# Antibody swaps against a Deinococcus malanensis ArsR/SmtB transcription factor

The binder covers two helical stretches and an adjoining loop on an ArsR/SmtB family transcription factor from Deinococcus malanensis. This surface mixes glutamines and glutamates with nonpolar patches.

Target sequence: MSPAVHHDVLRALADPTRQQILEVLLQAEEARRRGECFAGTISQALGLSQPTISHHMKVLVDAGLISAKKKGTSVYYCLSHQGFQVLHDHLAPYLTATSESKETT

Starting antibody Fv: VH: QVQLQQSGDDLVKPGASVKLSCKASGYTFTYYAIDWIKQRPGQGLEWIGRILPRLLQLYYNEIFKGKATLTVDISSSTAYIQLSSLSSEDSAVYFCARVNFEYGGVDYWGQGTSVTVSS VL: DIQMTQSPASLSASVGETVTITCRTSGDISNSLAWYQQKQGKSPQLLVYNANNLADGVPSRFSGSGSVTQYTLKISSLQPEDFGNYYCQHLYGMLLTFGGGTKVEIK

Backbone model:
Amino acid sequence: MSPAVHHDVLRALADPTRQQILEVLLQAEEARRRGECFAGTISQALGLSQPTISHHMKVLVDAGLISAKKKGTSVYYCLSHQGFQVLHDHLAPYLTATSESKETT
Amino acid sequence: QVQLQQSGDDLVKPGASVKLSCKASGYTFTYYAIDWIKQRPGQGLEWIGRILPRLLQLYYNEIFKGKATLTVDISSSTAYIQLSSLSSEDSAVYFCARVNFEYGGVDYWGQGTSVTVSS
Amino acid sequence: DIQMTQSPASLSASVGETVTITCRTSGDISNSLAWYQQKQGKSPQLLVYNANNLADGVPSRFSGSGSVTQYTLKISSLQPEDFGNYYCQHLYGMLLTFGGGTKVEIK
């Protein structure tokens, strides 16, 4: 069972449609939807076909950026910590090195 | 409480440009897209475009490409539309609106800014 | 492109009547359809989303229905505050389209 690596996460994020899917899920987190992940209405949220959405969701799941959960006959998607943590840890040294940079002339 | 406060009405000359603002409050600005909608006097609603503030992704109605330019300033939670080469057909009320992706549409509207192009 | 036809363009009705507004699309929009109300001189307000869900604070006399390519807004027992303009709207590939609008006037 191999965790996602940072370059797999970056590759998954490099697609505009997958970025839009993550924006949909992030907005749902801001709204604090109790007791559920964002339901399988992502096709309605983006106006894209269900087969297109399913392809992108698989790529995001495999990168550890989202998880899929079944509830009855439905599949729900949530943001997943794992892939974001991997990327964050990879980027953290750069953020630390630049966080107190001064704008000097 | 979500609010979208738009800039005051403008009277402008043909051929000029104008930049309208929409200041958002009551929510996390970067989590929601902003749409702009035009309404000419006595006419229906016409979608201009969408901006995703965090990603700076832009979507335009084809008829507004070259006419409208959408931008944001994240630090002030403000969206802008710039209208160029103004003509009488640009005289309208311009609304900003917050996109709710779960609704497939917009859930909060600004009060509108009236632009009048006078010869 | 998905084309939308909203009908009627206008209607006259009395307080207490029931009215119906229709939005037809040239292709299946998977219930990604919203209805807005705009009173004269005001901003539009969301009434219905995803074809049949009432937005918060919308009176229950409003209802949305339909599927695939035909969608309906019903206003039961019209009130004086319901007169104004109504628009349907759909989303396709991050692009919004509004219907042509329906003016509801007092008879």

Numbering is sequential along each chain. All structures and outcomes here are computed predictions, untested by experiment. Each variant is compared with the parent sequence, the best design so far.

## Light-chain leucine 91 to tyrosine

Problem: How does an aromatic ring fare here in CDR-L3?

Solution: Computed binding drops sharply. Leucine only grazes target Gln44 and Ala45, and the variant has no reliable pose. The ring may lack room.

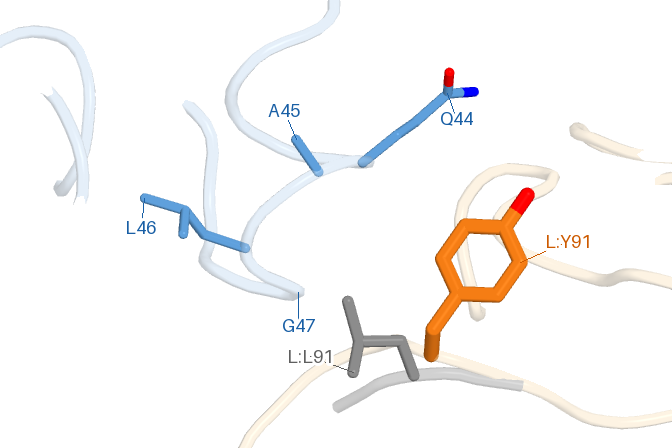
Light-chain leucine 91 (gray) to tyrosine (orange), with target Gln44 through Gly47 (blue). These views use one predicted model apiece and draw its polar contacts as dashes; the text follows the consensus of the predictions, so the two can differ.

## Light-chain methionine 94 to threonine

Problem: What does shortening this CDR-L3 side chain do?

Solution: It is predicted to be very damaging. Methionine rests against target Gln20 and Leu46, which short, branched threonine probably cannot span. The variant's placement is uncertain.

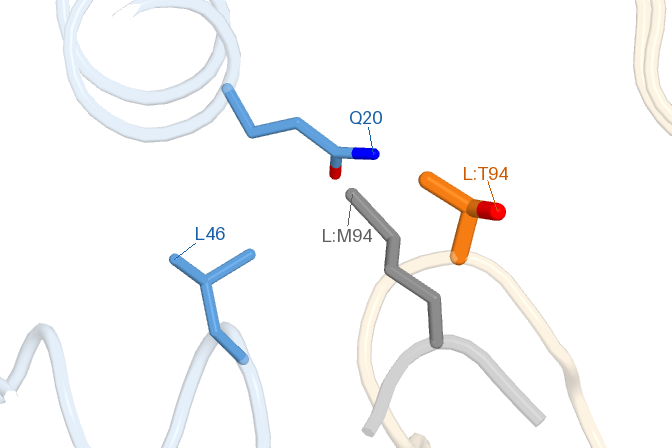
Light-chain methionine 94 to threonine, with target Gln20 and Leu46.

## Light-chain tyrosine 92 to asparagine

Problem: What if an amide replaces this CDR-L3 ring?

Solution: Computed binding goes down, and no dependable pose emerges. Tyrosine merely brushes target Gly47, so its contacts leave the loss unexplained.

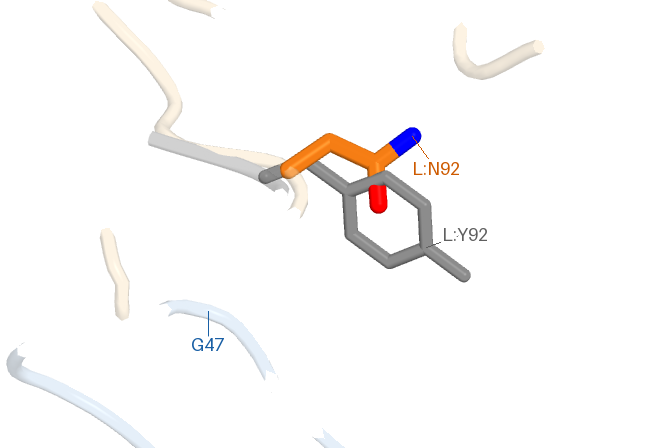
Light-chain tyrosine 92 to asparagine, with target Gly47.

## Heavy-chain glycine 104 to leucine

Problem: What follows from adding a side chain in CDR-H3?

Solution: Computed binding goes up, making this the parent sequence. Glycine has no lasting contact, whereas leucine lies against target Thr41, Gln44 and Ala45, plausibly burying their nonpolar surfaces. Heavy-chain Gln57 and Phe101 gain packing against target Gln20 and Ala45, respectively.

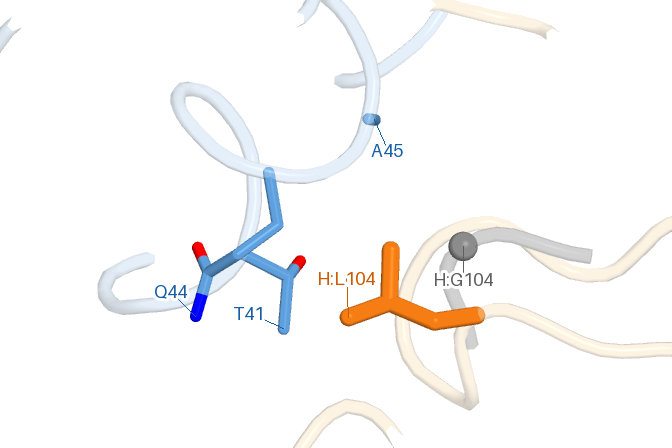
Heavy-chain glycine 104 to leucine, with target Thr41, Gln44 and Ala45.

## Heavy-chain glutamine 57 to serine

Problem: How does a smaller polar residue fare in CDR-H2?

Solution: The swap is predicted to be tolerated, with little change, and is not kept. Packing and hydrogen bonding with target Gln20 give way to a hydrogen bond with Glu23, perhaps an even trade. CDR-H1 contacts also rearrange.

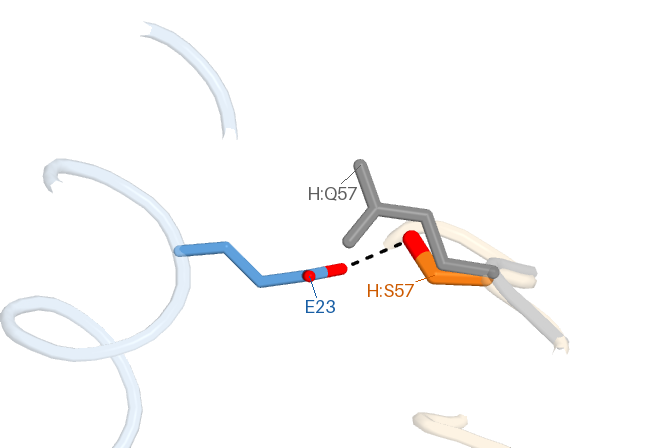
Heavy-chain glutamine 57 to serine, with target Glu23.

## Heavy-chain arginine 54 to lysine and phenylalanine 101 to glutamine

Problem: What do these CDR-H2 and CDR-H3 swaps do together?

Solution: Computed binding falls steeply, leaving no trustworthy pose. Arginine forms a salt bridge with target Glu23, and phenylalanine covers target Val24, Gln27 and Ala45. Losing either could be responsible.

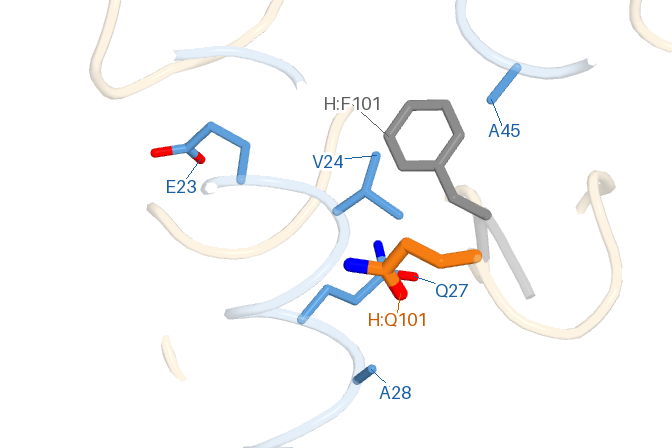
Heavy-chain phenylalanine 101 to glutamine, with target Val24, Gln27 and Ala45.

## Heavy-chain alanine 33 to proline and phenylalanine 101 to tryptophan

Problem: How does a rigid CDR-H1 residue combine with a larger CDR-H3 ring?

Solution: The pair is predicted to be advantageous and enters the parent sequence. Proline grazes target Gln27, where alanine has no stable contact. Tryptophan retains packing against target Val24, Gln27 and Ala45 and the backbone hydrogen bond to Gln27, though not to Thr41. Elsewhere, heavy-chain Tyr31 and light-chain Tyr92 gain hydrogen bonds to target Gln27 and Gly47, respectively. A broader ring or stiffer loop may help, but neither is isolated.

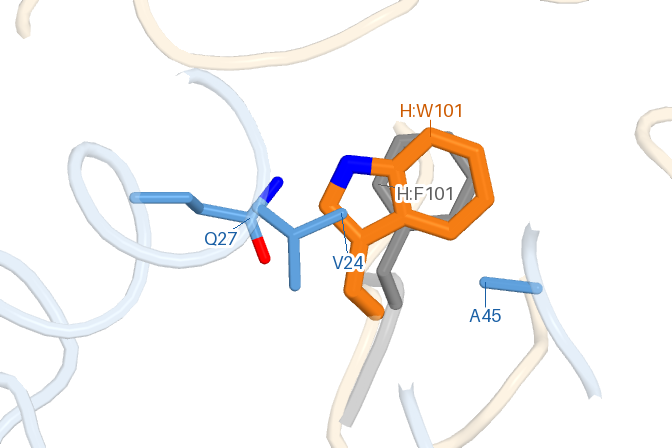
Heavy-chain phenylalanine 101 to tryptophan, with target Val24, Gln27 and Ala45.

## Heavy-chain arginine 54 to lysine and leucine 55 to tyrosine

Problem: What happens when these CDR-H2 neighbors both change?

Solution: Computed binding goes far down. Arginine pairs with target Glu23, and leucine contacts target Gln19, Gln20 and Glu23. In a shifted pose, both replacements bond to target Glu29, and tyrosine meets target Leu26, apparently poor compensation.

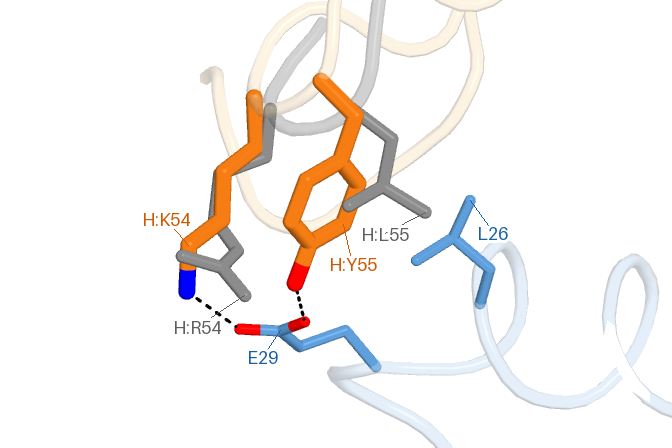
Heavy-chain arginine 54 to lysine and leucine 55 to tyrosine, with target Leu26 and Glu29.

## Heavy-chain tyrosine 31 to glutamate and tyrosine 32 to leucine

Problem: What comes of replacing these CDR-H1 rings?

Solution: The prediction is severe damage, with no reliable placement. The tyrosines together cover target Leu26, Gln27 and Glu30. Lost packing or repulsion from Glu30 could contribute.

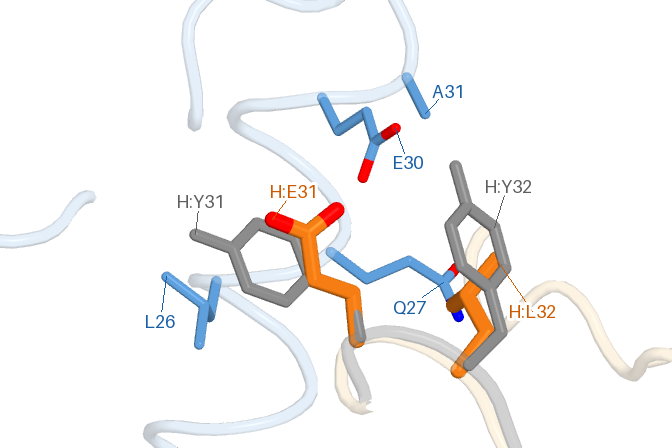
Heavy-chain tyrosine 31 to glutamate and tyrosine 32 to leucine, with target Leu26, Gln27 and Glu30.

## Heavy-chain proline 33 to histidine

Problem: How does an imidazole fare here in CDR-H1?

Solution: Computed binding declines. Proline's light touch on target Gln27 disappears, and heavy-chain Leu55 and light-chain Ser32 lose packing against target Gln20 and Gln44, respectively. Proline may act through loop shape.

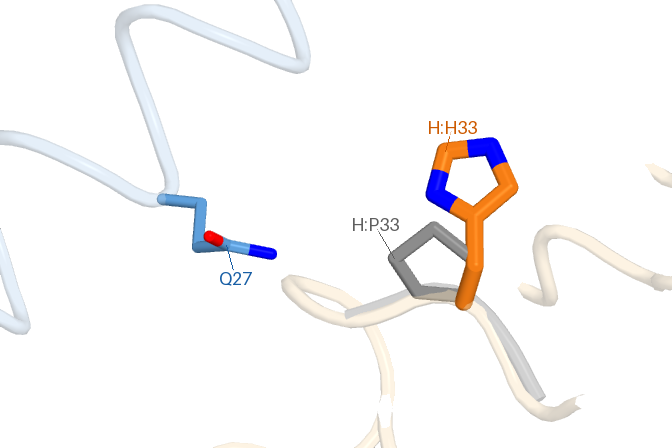
Heavy-chain proline 33 to histidine, with target Gln27.

## Heavy-chain leucine 55 to tyrosine

Problem: What does this CDR-H2 swap do alone?

Solution: It is predicted to be damaging. Tyrosine keeps leucine's packing against target Glu23 but loses Gln19 and Gln20, suggesting that a branched aliphatic shape fits this helix better.

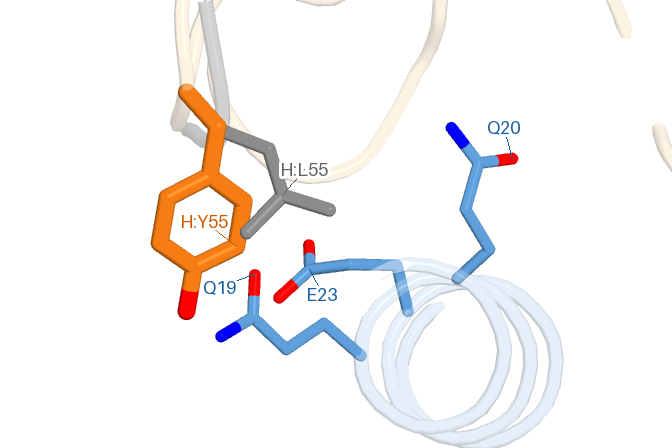
Heavy-chain leucine 55 to tyrosine, with target Gln19, Gln20 and Glu23.

## Heavy-chain tyrosine 31 to glutamate and light-chain tyrosine 92 to histidine

Problem: How do these CDR-H1 and CDR-L3 swaps combine?

Solution: Computed binding drops greatly, and the pose moves. Glutamate gains a salt bridge with target Arg33 but loses Leu26 and Gln27. Histidine still meets target Gly47, without tyrosine's hydrogen bond there or its Gln44 packing. The blame cannot be apportioned.

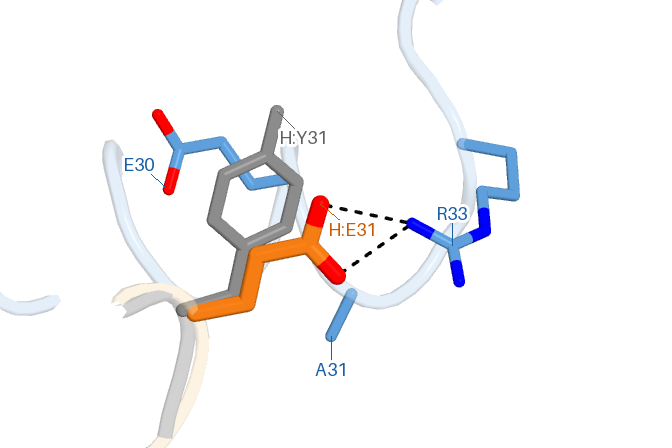
Heavy-chain tyrosine 31 to glutamate, with target Glu30, Ala31 and Arg33.

## Heavy-chain leucine 52 to tryptophan and tryptophan 101 to arginine

Problem: What if CDR-H2 gains bulk and CDR-H3 a positive charge?

Solution: This is predicted to be highly damaging, and the pose is unresolved. Leucine has no persistent contact, while the original tryptophan covers target Val24, Gln27 and Ala45. Burying charge there may be costly, as may crowding CDR-H2.

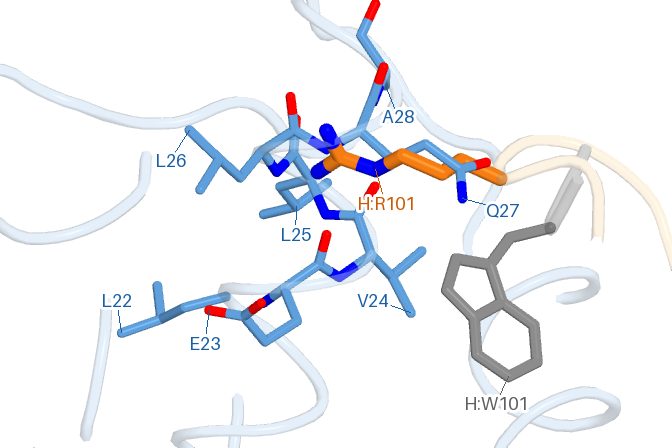
Heavy-chain tryptophan 101 to arginine, with target Leu22 through Ala28.

## Heavy-chain proline 33 to asparagine and glutamate 102 to glutamine

Problem: How do amides fare at these CDR-H1 and CDR-H3 positions?

Solution: Computed binding goes down. Asparagine loses proline's brush with target Gln27. Glutamine, like glutamate, skims target Gln27 and Thr41, adding only faint contacts nearby. Heavy-chain Leu55 again loses target Gln20, hinting at proline's role without isolating it.

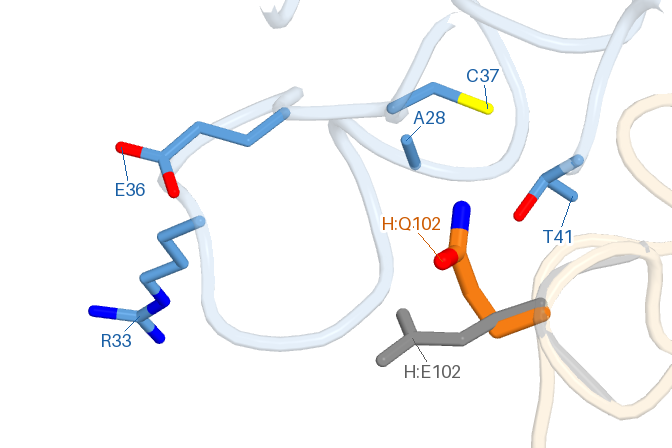
Heavy-chain glutamate 102 to glutamine, with target Ala28, Glu36, Cys37 and Thr41.

## Heavy-chain tyrosine 32 to isoleucine and leucine 52 to arginine

Problem: What results from branching in CDR-H1 and charge in CDR-H2?

Solution: The pair is predicted to be damaging. Isoleucine extends tyrosine's packing from target Gln27 to Glu30 and Ala31, and arginine newly reaches target Glu23. However, heavy-chain Tyr31, Arg54 and Leu55 lose contacts, which may outweigh these gains.

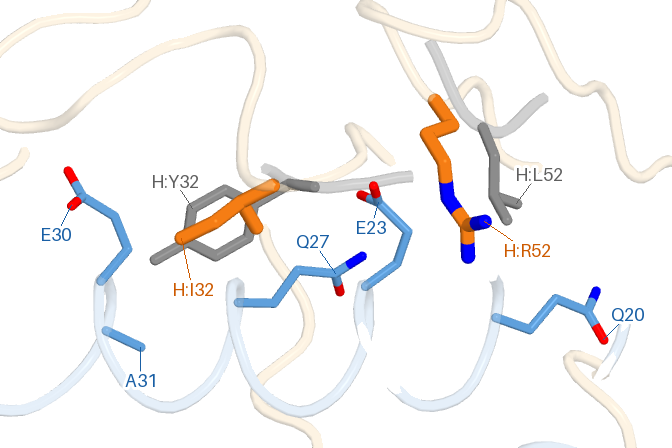
Heavy-chain tyrosine 32 to isoleucine and leucine 52 to arginine, with target Glu23, Gln27, Glu30 and Ala31.

## Heavy-chain tyrosine 27 to arginine and arginine 54 to lysine

Problem: How do these basic residues fare in CDR-H1 and CDR-H2?

Solution: Computed binding plunges, and the antibody repositions. Tyrosine's faint contact with target Glu30 vanishes, as do heavy-chain Thr28's hydrogen bonds there. Lysine lies against target Leu26 without the Glu23 salt bridge, suggesting that charge alone may not preserve it.

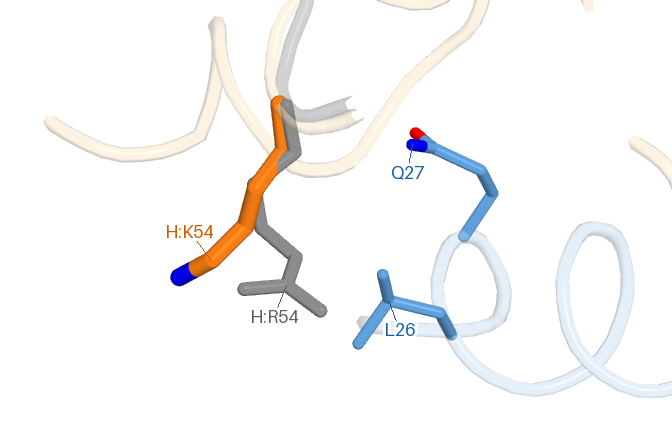
Heavy-chain arginine 54 to lysine, with target Leu26 and Gln27.

## Heavy-chain tyrosine 31 to tryptophan and glutamine 57 to leucine

Problem: What does added hydrophobicity do in CDR-H1 and CDR-H2?

Solution: A large loss of binding is predicted. Tryptophan keeps target Glu30 but trades Leu26 and Gln27 for Arg33. Leucine meets target Glu23 and cannot supply glutamine's hydrogen bond to target Gln20. Either swap may be responsible.

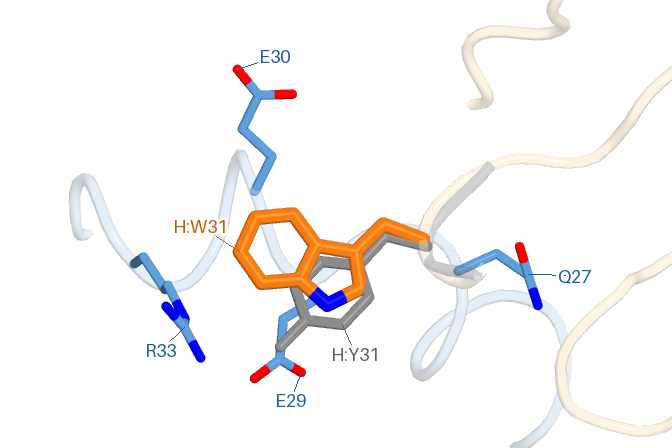
Heavy-chain tyrosine 31 to tryptophan, with target Gln27, Glu30 and Arg33.

## What the predictions favor

The best design carries heavy-chain glycine 104 to leucine, alanine 33 to proline and phenylalanine 101 to tryptophan. Its computed binding is far above the start's, with moderate confidence in the interface.

Final sequence: VH: QVQLQQSGDDLVKPGASVKLSCKASGYTFTYYPIDWIKQRPGQGLEWIGRILPRLLQLYYNEIFKGKATLTVDISSSTAYIQLSSLSSEDSAVYFCARVNWEYLGVDYWGQGTSVTVSS VL: DIQMTQSPASLSASVGETVTITCRTSGDISNSLAWYQQKQGKSPQLLVYNANNLADGVPSRFSGSGSVTQYTLKISSLQPEDFGNYYCQHLYGMLLTFGGGTKVEIK

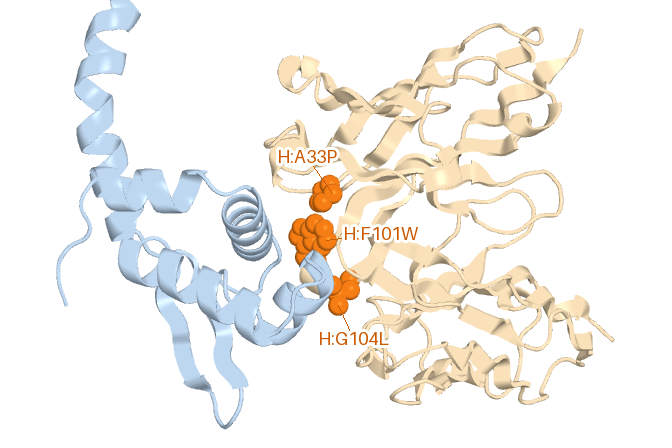
The final complex, with the target pale blue, the binder pale orange and changed side chains as orange spheres.

On the heavy chain, the predictions favor a large aromatic at 101 over target Val24, Gln27 and Ala45, with leucine at 104 against target Thr41, Gln44 and Ala45. In CDR-H2, they favor arginine at 54 for target Glu23, leucine at 55, and hydrogen-bonding residues at 57 and 59, although 59 is never varied. In CDR-H1, they favor tyrosines at 31 and 32, followed by proline. On the light chain, they favor Leu91, Tyr92 beside target Gly47, and Met94 reaching target Gln20.

The predictions argue against tyrosine at light-chain 91 or heavy-chain 55, and against shortening light-chain 92 or 94. From paired swaps only, they also discourage heavy-chain lysine at 54, glutamate at 31, and glutamine or arginine at 101.